# Design review: a minibinder against a DUF968 domain-containing protein

This site on a DUF968 domain-containing protein posed a problem of mixed chemistry. Phenylalanine, leucine and proline offered nonpolar surface, but they lay among histidines, threonines and glycine-rich loops with accessible backbone. A binder had to cover the greasy parts without leaving the polar groups buried and unpaired.

Target sequence: MKKAEREHLSRVAALGCIVCRNLGFGETPAEIHHIRIGQGVAQRADNYSSIPLCHPHHRTGGHGVAVHAGKQTWENNFGTELELLEQVNNELGVSV

Starting binder, 80 residues: SEEEEREARRTAEMIAEQMKQAADRAVREGSAEELRKFIGGLDMYMGAVEKSDFPDDLKRLVRRARDRAKRRVKEALARQ

This is the structural model for those sequences.
């Protein structure tokens, strides 16, 4: 992984869980969730398409609470992956 | 499975603790506007938990934590 990508992911994680922040819960330690952009076999994940999620909202929450347990319902509850990515990139000053 | 049930319980307990700590922070540091936003966030988040596939006993665990956090913040808001 390139140095710039490591620095980017560190800055993303330092924001804390974006779902918790948007709910007004303050800073919660976050993991990196890579979102997939594209269609079909052209889908790819990269480090610049990453958002910070705490463990419950990333993996272990139930359907509609963890993104991995039901992305569509999760997005209905908390915002789409792309909307949240835009928020993250804007806060970090990253142009896409 | 038993592992899935243990993980779900640990997750519900983490969520409940997050709510408690977030409420403590909100009361300590929040403006009236921030406290009102926190209450709305708790209610909206609990709606997501209620519609989830968590077992009912774990939903009750989170609901009790939400009720406690909400009461604490409302009491703080009333004193402002």

All structures and binding effects described here were computed by a predictive model, not measured in a laboratory.

In the starting complex, the binder's first helix ran past target Thr60, Pro56 and Phe25. Its second helix faced the stretch from target Leu23 to Phe25, along with His57, Val65, Asn77 and Phe78, and the following loop met target Gly61 to His63. Each round altered the incumbent, meaning the best design up to that point, and was judged against it.

## Round 1: Ala48Phe

With Ala48Phe, predicted binding was about unchanged relative to the incumbent. Binder Ala48, in the second helix, rested against target Asn77. Phenylalanine kept that contact and reached target Phe78 as well, but binder Tyr45 lost touch with target Val65. The gain and loss may have offset each other, and alanine stayed.

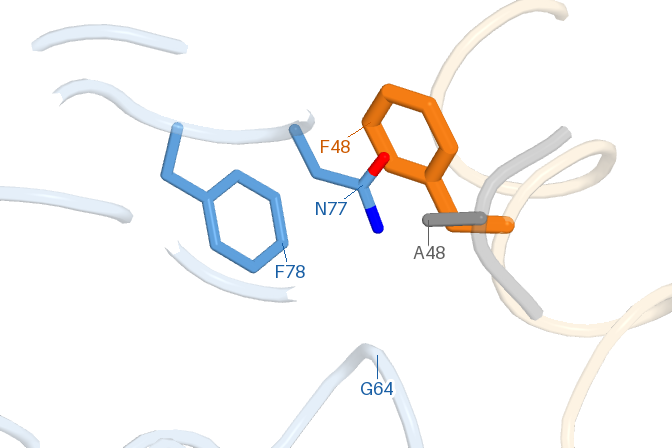
Ala48Phe near target Gly64, Asn77 and Phe78, with the old side chain in gray, the new one in orange and target residues in blue. Dashes in these pictures mark polar contacts in a single prediction; the text goes by what most predictions agree on, which may be fewer bonds.

## Round 2: Tyr45Phe

The Tyr45Phe variant showed far poorer predicted binding. From the second helix, binder Tyr45 lay against target Leu23, Phe25, His57, Val65 and Phe78 and hydrogen-bonded to His57. The variant could not be placed reliably on the target. Since phenylalanine lacks only the hydroxyl, the bond to His57 was probably an important anchor.

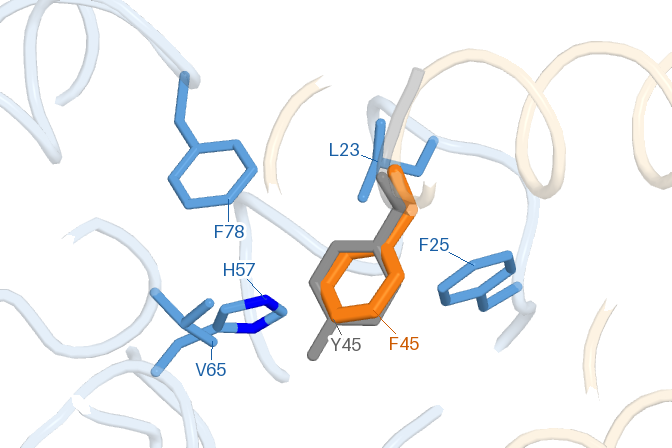
Tyr45Phe among target Leu23, Phe25, His57, Val65 and Phe78.

## Round 3: Met14His

The Met14His form was predicted to grip the target far less tightly. Binder Met14, in the first helix, had leaned on target Pro56, and no dependable complex emerged with histidine. A flexible, nonpolar chain plausibly fitted the proline ring better than a rigid, polar imidazole could.

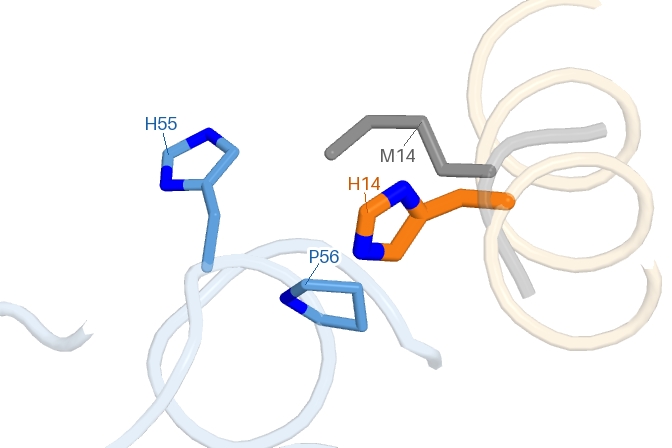
Met14His beside target His55 and Pro56.

## Round 4: Leu42Arg

Leu42Arg in the binder greatly weakened computed binding. The leucine, in the second helix, had sat against target Phe25, whereas the arginine variant's position was uncertain. Putting a charged group in a nonpolar contact likely carried a heavy cost in lost hydration.

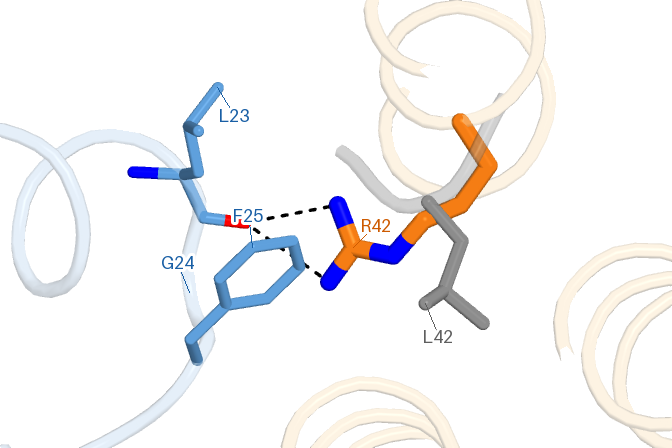
Leu42Arg beside target Leu23, Gly24 and Phe25.

## Round 5: Thr11Ser

Swapped into the incumbent, Thr11Ser impaired predicted binding. Binder Thr11, in the first helix, touched target Pro56 and Thr60 and hydrogen-bonded to both the backbone and side chain of Thr60. The serine variant gave no trustworthy arrangement. Serine retains a hydroxyl, so threonine's methyl group may have supplied packing or helped aim those bonds.

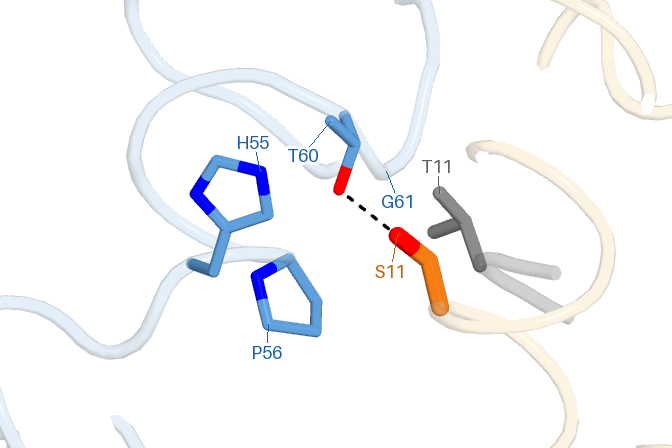
Thr11Ser with target His55, Pro56, Thr60 and Gly61.

## Round 6: Arg25Val and Tyr45Asn

For Arg25Val with Tyr45Asn, the prediction was much weaker binding than the incumbent's. Binder Arg25, in the first helix, had hydrogen-bonded to the backbone of target Phe25, which a valine side chain cannot do. Asparagine was probably too short to cover the surface under binder Tyr45. The complex was poorly defined, and the two effects could not be separated.

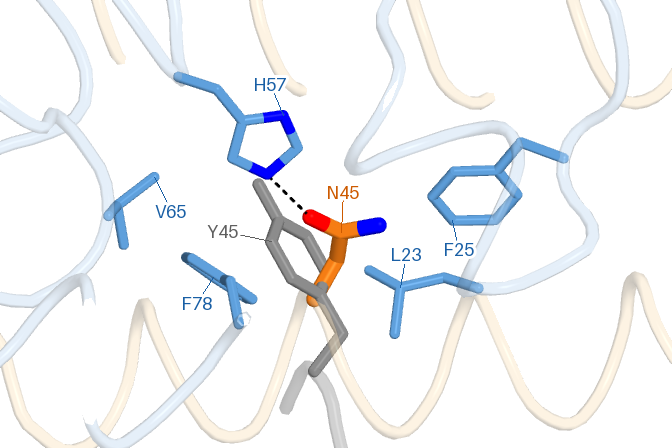
Tyr45Asn with target Leu23, Phe25, His57, Val65 and Phe78.

## Round 7: Ser52Gln and Phe54Leu

The variant carrying Ser52Gln and Phe54Leu showed poorer modelled binding. In the binder's loop, Ser52 had only grazed target His63 and Val65, while Phe54 lay over target Gly61 and Gly62. The variant found no convincing fit. Glutamine may have been too long, or leucine a poorer match than a flat ring for glycine backbone.

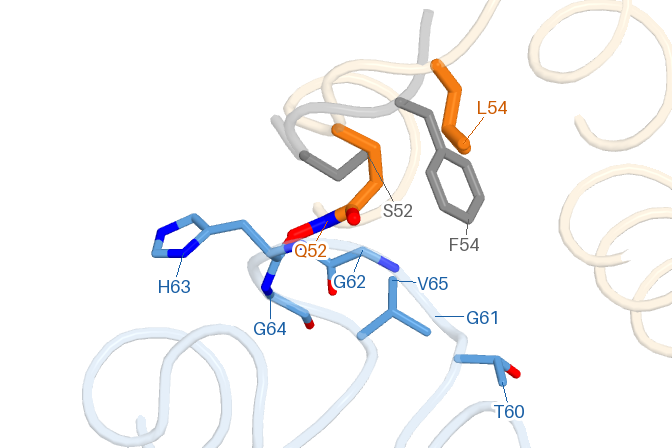
Ser52Gln and Phe54Leu along the target stretch from Thr60 to Val65.

## Round 8: Leu42Phe and Phe54Ala

With Leu42Phe and Phe54Ala, the binder was expected to hold the target less tightly. The first replacement enlarged a side chain already against target Phe25, and the second removed the ring covering target Gly61 and Gly62. Crowding, lost coverage or both could have been responsible, but there was no reliable structure to decide among them.

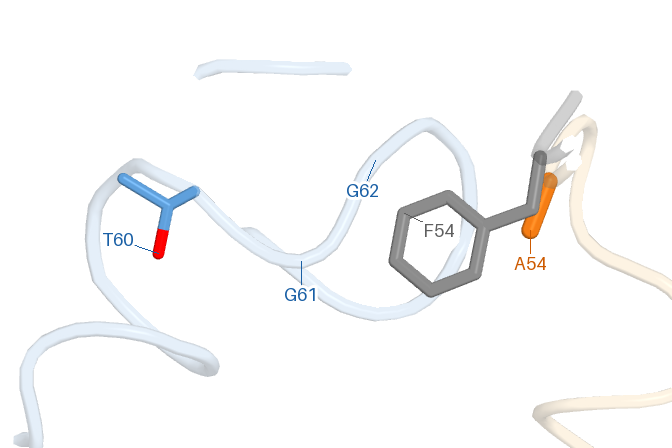
Phe54Ala opposite target Thr60, Gly61 and Gly62.

## Round 9: Tyr45Asn and Phe54Ala

Together, Tyr45Asn and Phe54Ala sharply weakened predicted binding. The binder gave up two aromatic rings, one at the patch around target His57 and one at the target's glycine loop, and its placement became uncertain. The result agreed with earlier changes at these positions without isolating either replacement.

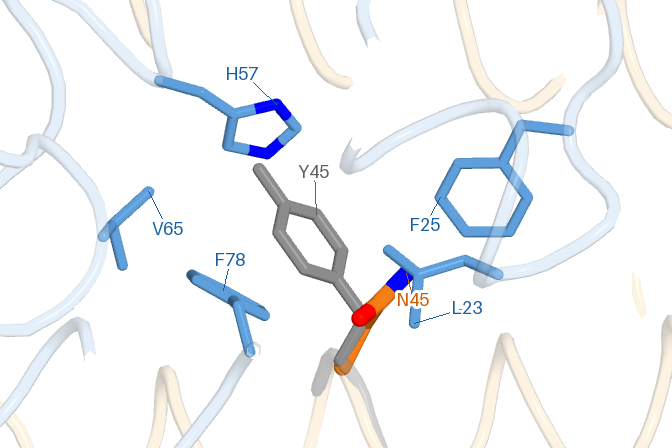
Tyr45Asn, with the variant laid onto the earlier design's pose, among target Leu23, Phe25, His57, Val65 and Phe78.

## Round 10: Glu33Ala and Ser52Thr

Introduced into the incumbent, Glu33Ala and Ser52Thr greatly boosted predicted binding. Where binder Ser52 had skimmed target His63 and Val65, threonine settled against Gly62 and Val65, perhaps because its extra methyl filled a small gap. Binder position 33, in the second helix, made no lasting target contact before or after, although alanine could have favored the helix. Neither replacement was tried alone, and both entered the new incumbent.

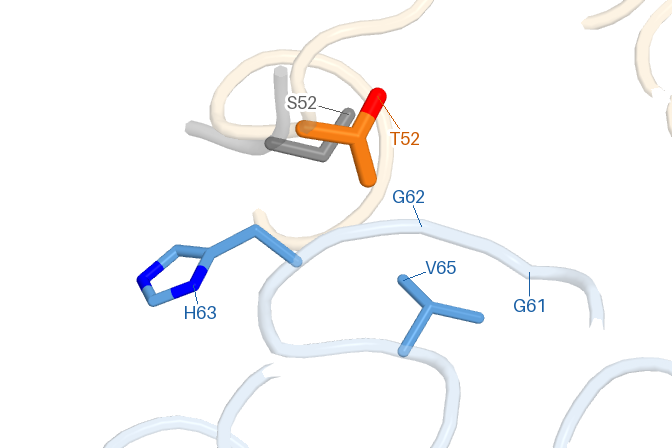
Ser52Thr beside target Gly61, Gly62, His63 and Val65.

## Round 11: Thr11His and Arg25Phe

With Thr11His and Arg25Phe, computed binding fell far below the incumbent's. Binder Thr11 had fitted against target Pro56 and hydrogen-bonded to Thr60, in a space possibly too tight for histidine. Phenylalanine could not reproduce the bond from binder Arg25 to the target backbone. No clear binding geometry remained to show which mattered more.

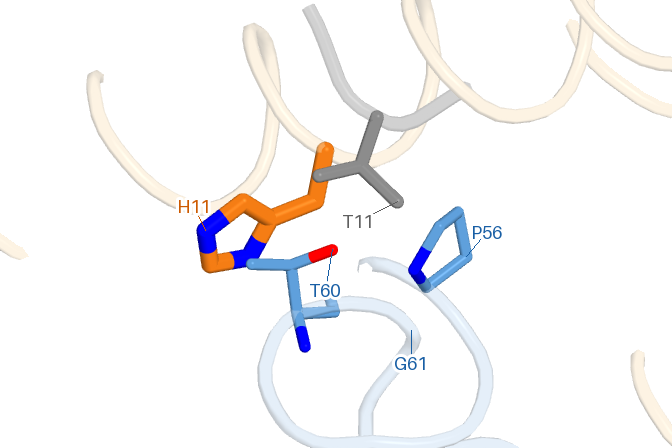
Thr11His near target Pro56, Thr60 and Gly61.

## Round 12: Gln18Ser

The Gln18Ser variant showed much poorer predicted binding. Binder Gln18, in the first helix, made glancing contact with target Thr28, Cys54 and Pro56, while serine brushed only Thr28. Glutamine's reach may have mattered, but such faint contacts did not explain so large a loss.

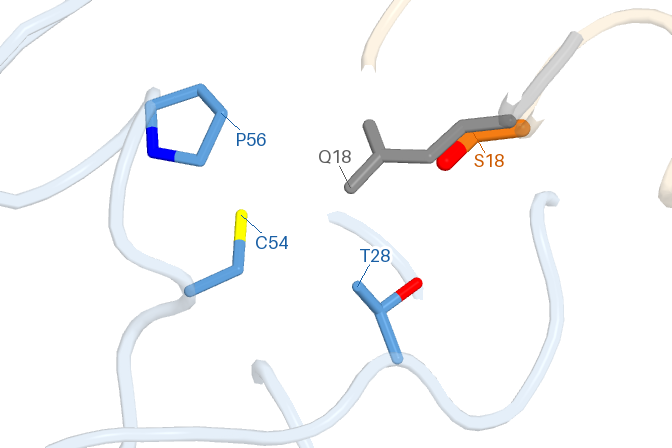
Gln18Ser with target Thr28, Cys54 and Pro56.

## Round 13: Ala22Ser and Arg25Tyr

The form bearing Ala22Ser and Arg25Tyr was predicted to grip the target more tightly. In the first helix, binder Ser22 kept alanine's contact with target Phe25 and added a hydrogen bond to its backbone. Binder Tyr25 lost arginine's bond to that same residue and made no persistent contact.

Elsewhere, binder Lys37 and Met44 gained contacts with target Gly24 and Leu23 respectively, and binder Tyr45 drew away from target Phe78. This suggested a small shift of the whole interface, which could not be assigned to either replacement alone. Both were carried forward.

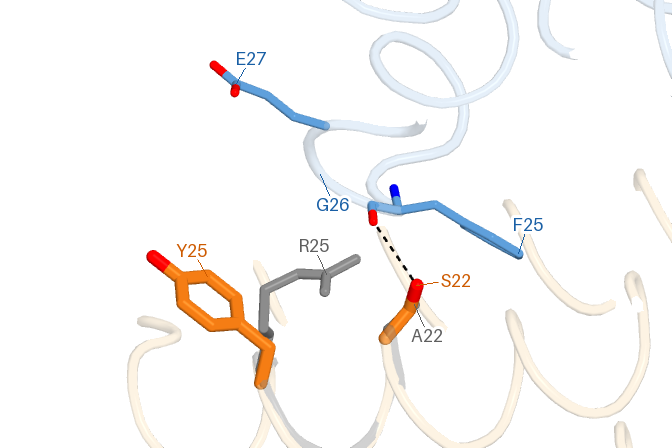
Ala22Ser and Arg25Tyr beside target Phe25, Gly26 and Glu27.

## Round 14: Phe38Leu

Phe38Leu in the binder strengthened modelled binding and was adopted into the incumbent. This second-helix position touched target Phe25 with either side chain, so the contacts did not account for the gain. The smaller leucine may simply have fitted more comfortably beside the target's ring.

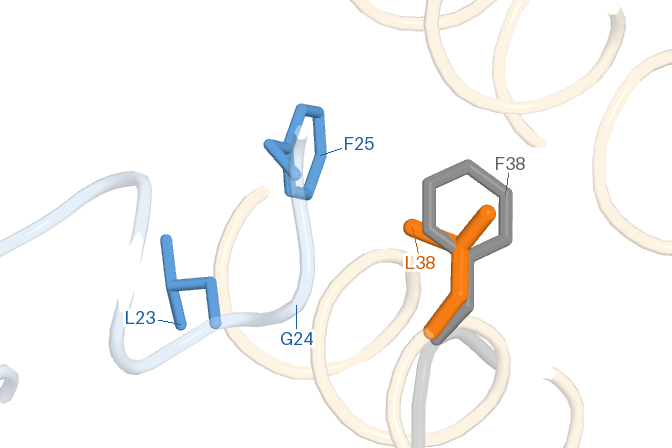
Phe38Leu next to target Leu23, Gly24 and Phe25.

## Round 15: Gln18His and Phe54Leu

Placed in the incumbent, Gln18His and Phe54Leu severely impaired predicted binding. By this stage binder Gln18 lay against target Phe25 and hydrogen-bonded to Thr28, while binder Phe54 covered target Gly61. The variant could not be positioned with confidence. Histidine may have missed glutamine's bonding geometry, and leucine lacked the flat face of a ring, but their shares of the loss were unknown.

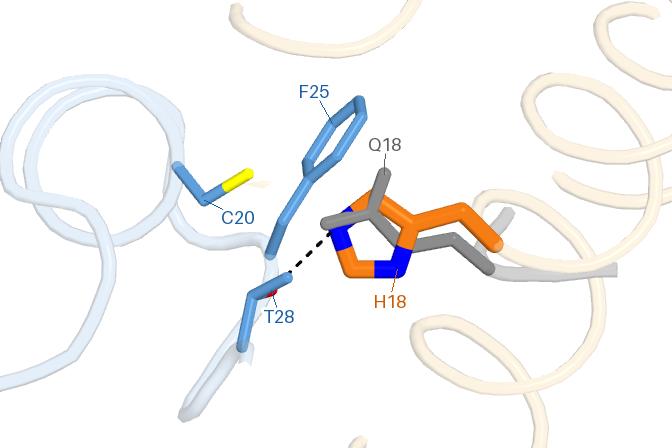
Gln18His with target Cys20, Phe25 and Thr28.

## Round 16: Met19Phe and Val49Met

For Met19Phe with Val49Met, predicted binding was roughly level with the incumbent's. Binder position 19, in the first helix, met target Phe25 with either residue. In the second helix, Met49 made fuller contact with target Val65 than valine had. The added contact brought no evident net benefit, and the pair was not kept.

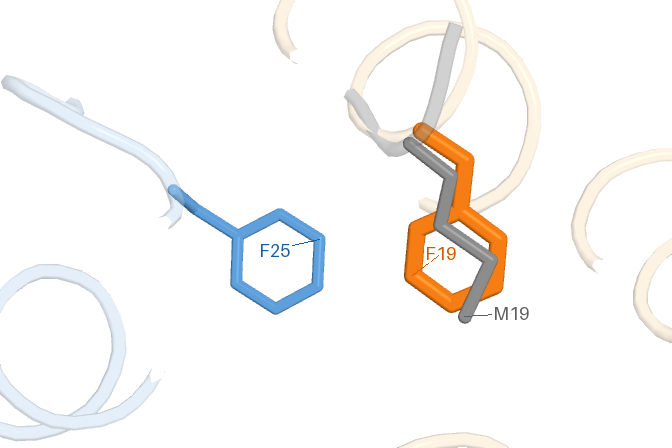
Met19Phe beside target Phe25.

## Round 17: Tyr45Ser and Ala48Ile

The variant with Tyr45Ser and Ala48Ile showed far poorer computed binding. Binder Tyr45 had bridged target Leu23, Phe25 and His57, and binder Ala48 now adjoined target Phe78. No credible complex was obtained for the variant. Serine's hydroxyl probably could not reach His57, and isoleucine may have added crowding, though phenylalanine had earlier been tolerated at that position.

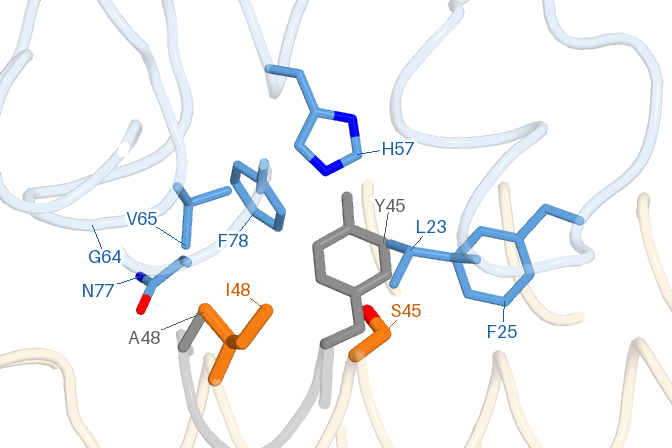
Tyr45Ser and Ala48Ile among target Leu23, Phe25, His57, Val65, Asn77 and Phe78.

## The highest-ranked design

The best design overall was the incumbent from round 14, carrying Ala22Ser, Arg25Tyr, Glu33Ala, Phe38Leu and Ser52Thr. Its predicted binding was far better than the starting binder's, and its interface was modelled with confidence.

Final sequence: SEEEEREARRTAEMIAEQMKQSADYAVREGSAAELRKLIGGLDMYMGAVEKTDFPDDLKRLVRRARDRAKRRVKEALARQ

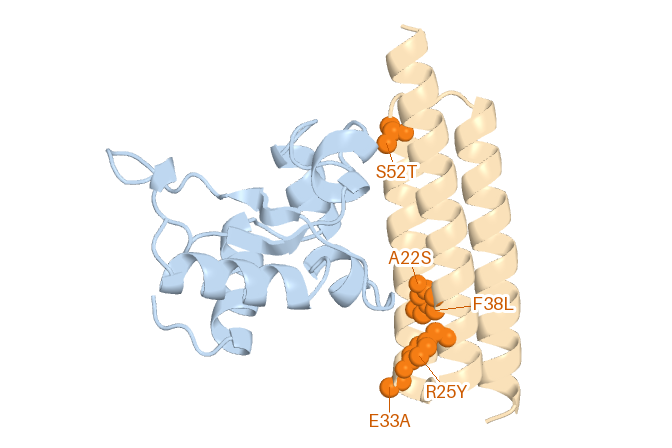
The whole final complex, with the target in pale blue, the binder in pale orange and side chains that differ from the start as orange spheres.

## What this target wants from a binder

The predictions favored tyrosine at binder position 45, with its ring against target Leu23 and Phe25 and its hydroxyl bonded to His57. Every variant without it fared far worse, even the one that kept the ring.

Around target Phe25, the favored design placed nonpolar binder residues Met19, Leu38 and Leu42, with leucine preferred to phenylalanine at 38. Binder Gln18 provided a long polar chain reaching target Thr28. The small binder Ser22 also touched target Phe25, although its backbone hydrogen bond did not persist in the final model.

At target Pro56 and Thr60, the predictions preferred a branched hydroxyl residue, binder Thr11, with flexible, nonpolar Met14 alongside. Along the target's glycine loop, they favored compact threonine at binder position 52 and phenylalanine at 54, though the evidence for both came only from paired replacements.

The models argued against arginine at binder position 42, histidine at 14, and shortening position 11 or 18 to serine. Extra bulk at 48, or at 19 and 49 together, offered no clear advantage. Overall, they favored closely fitted nonpolar contacts with hydrogen bonds to target His57, Thr60 and Thr28 held in place.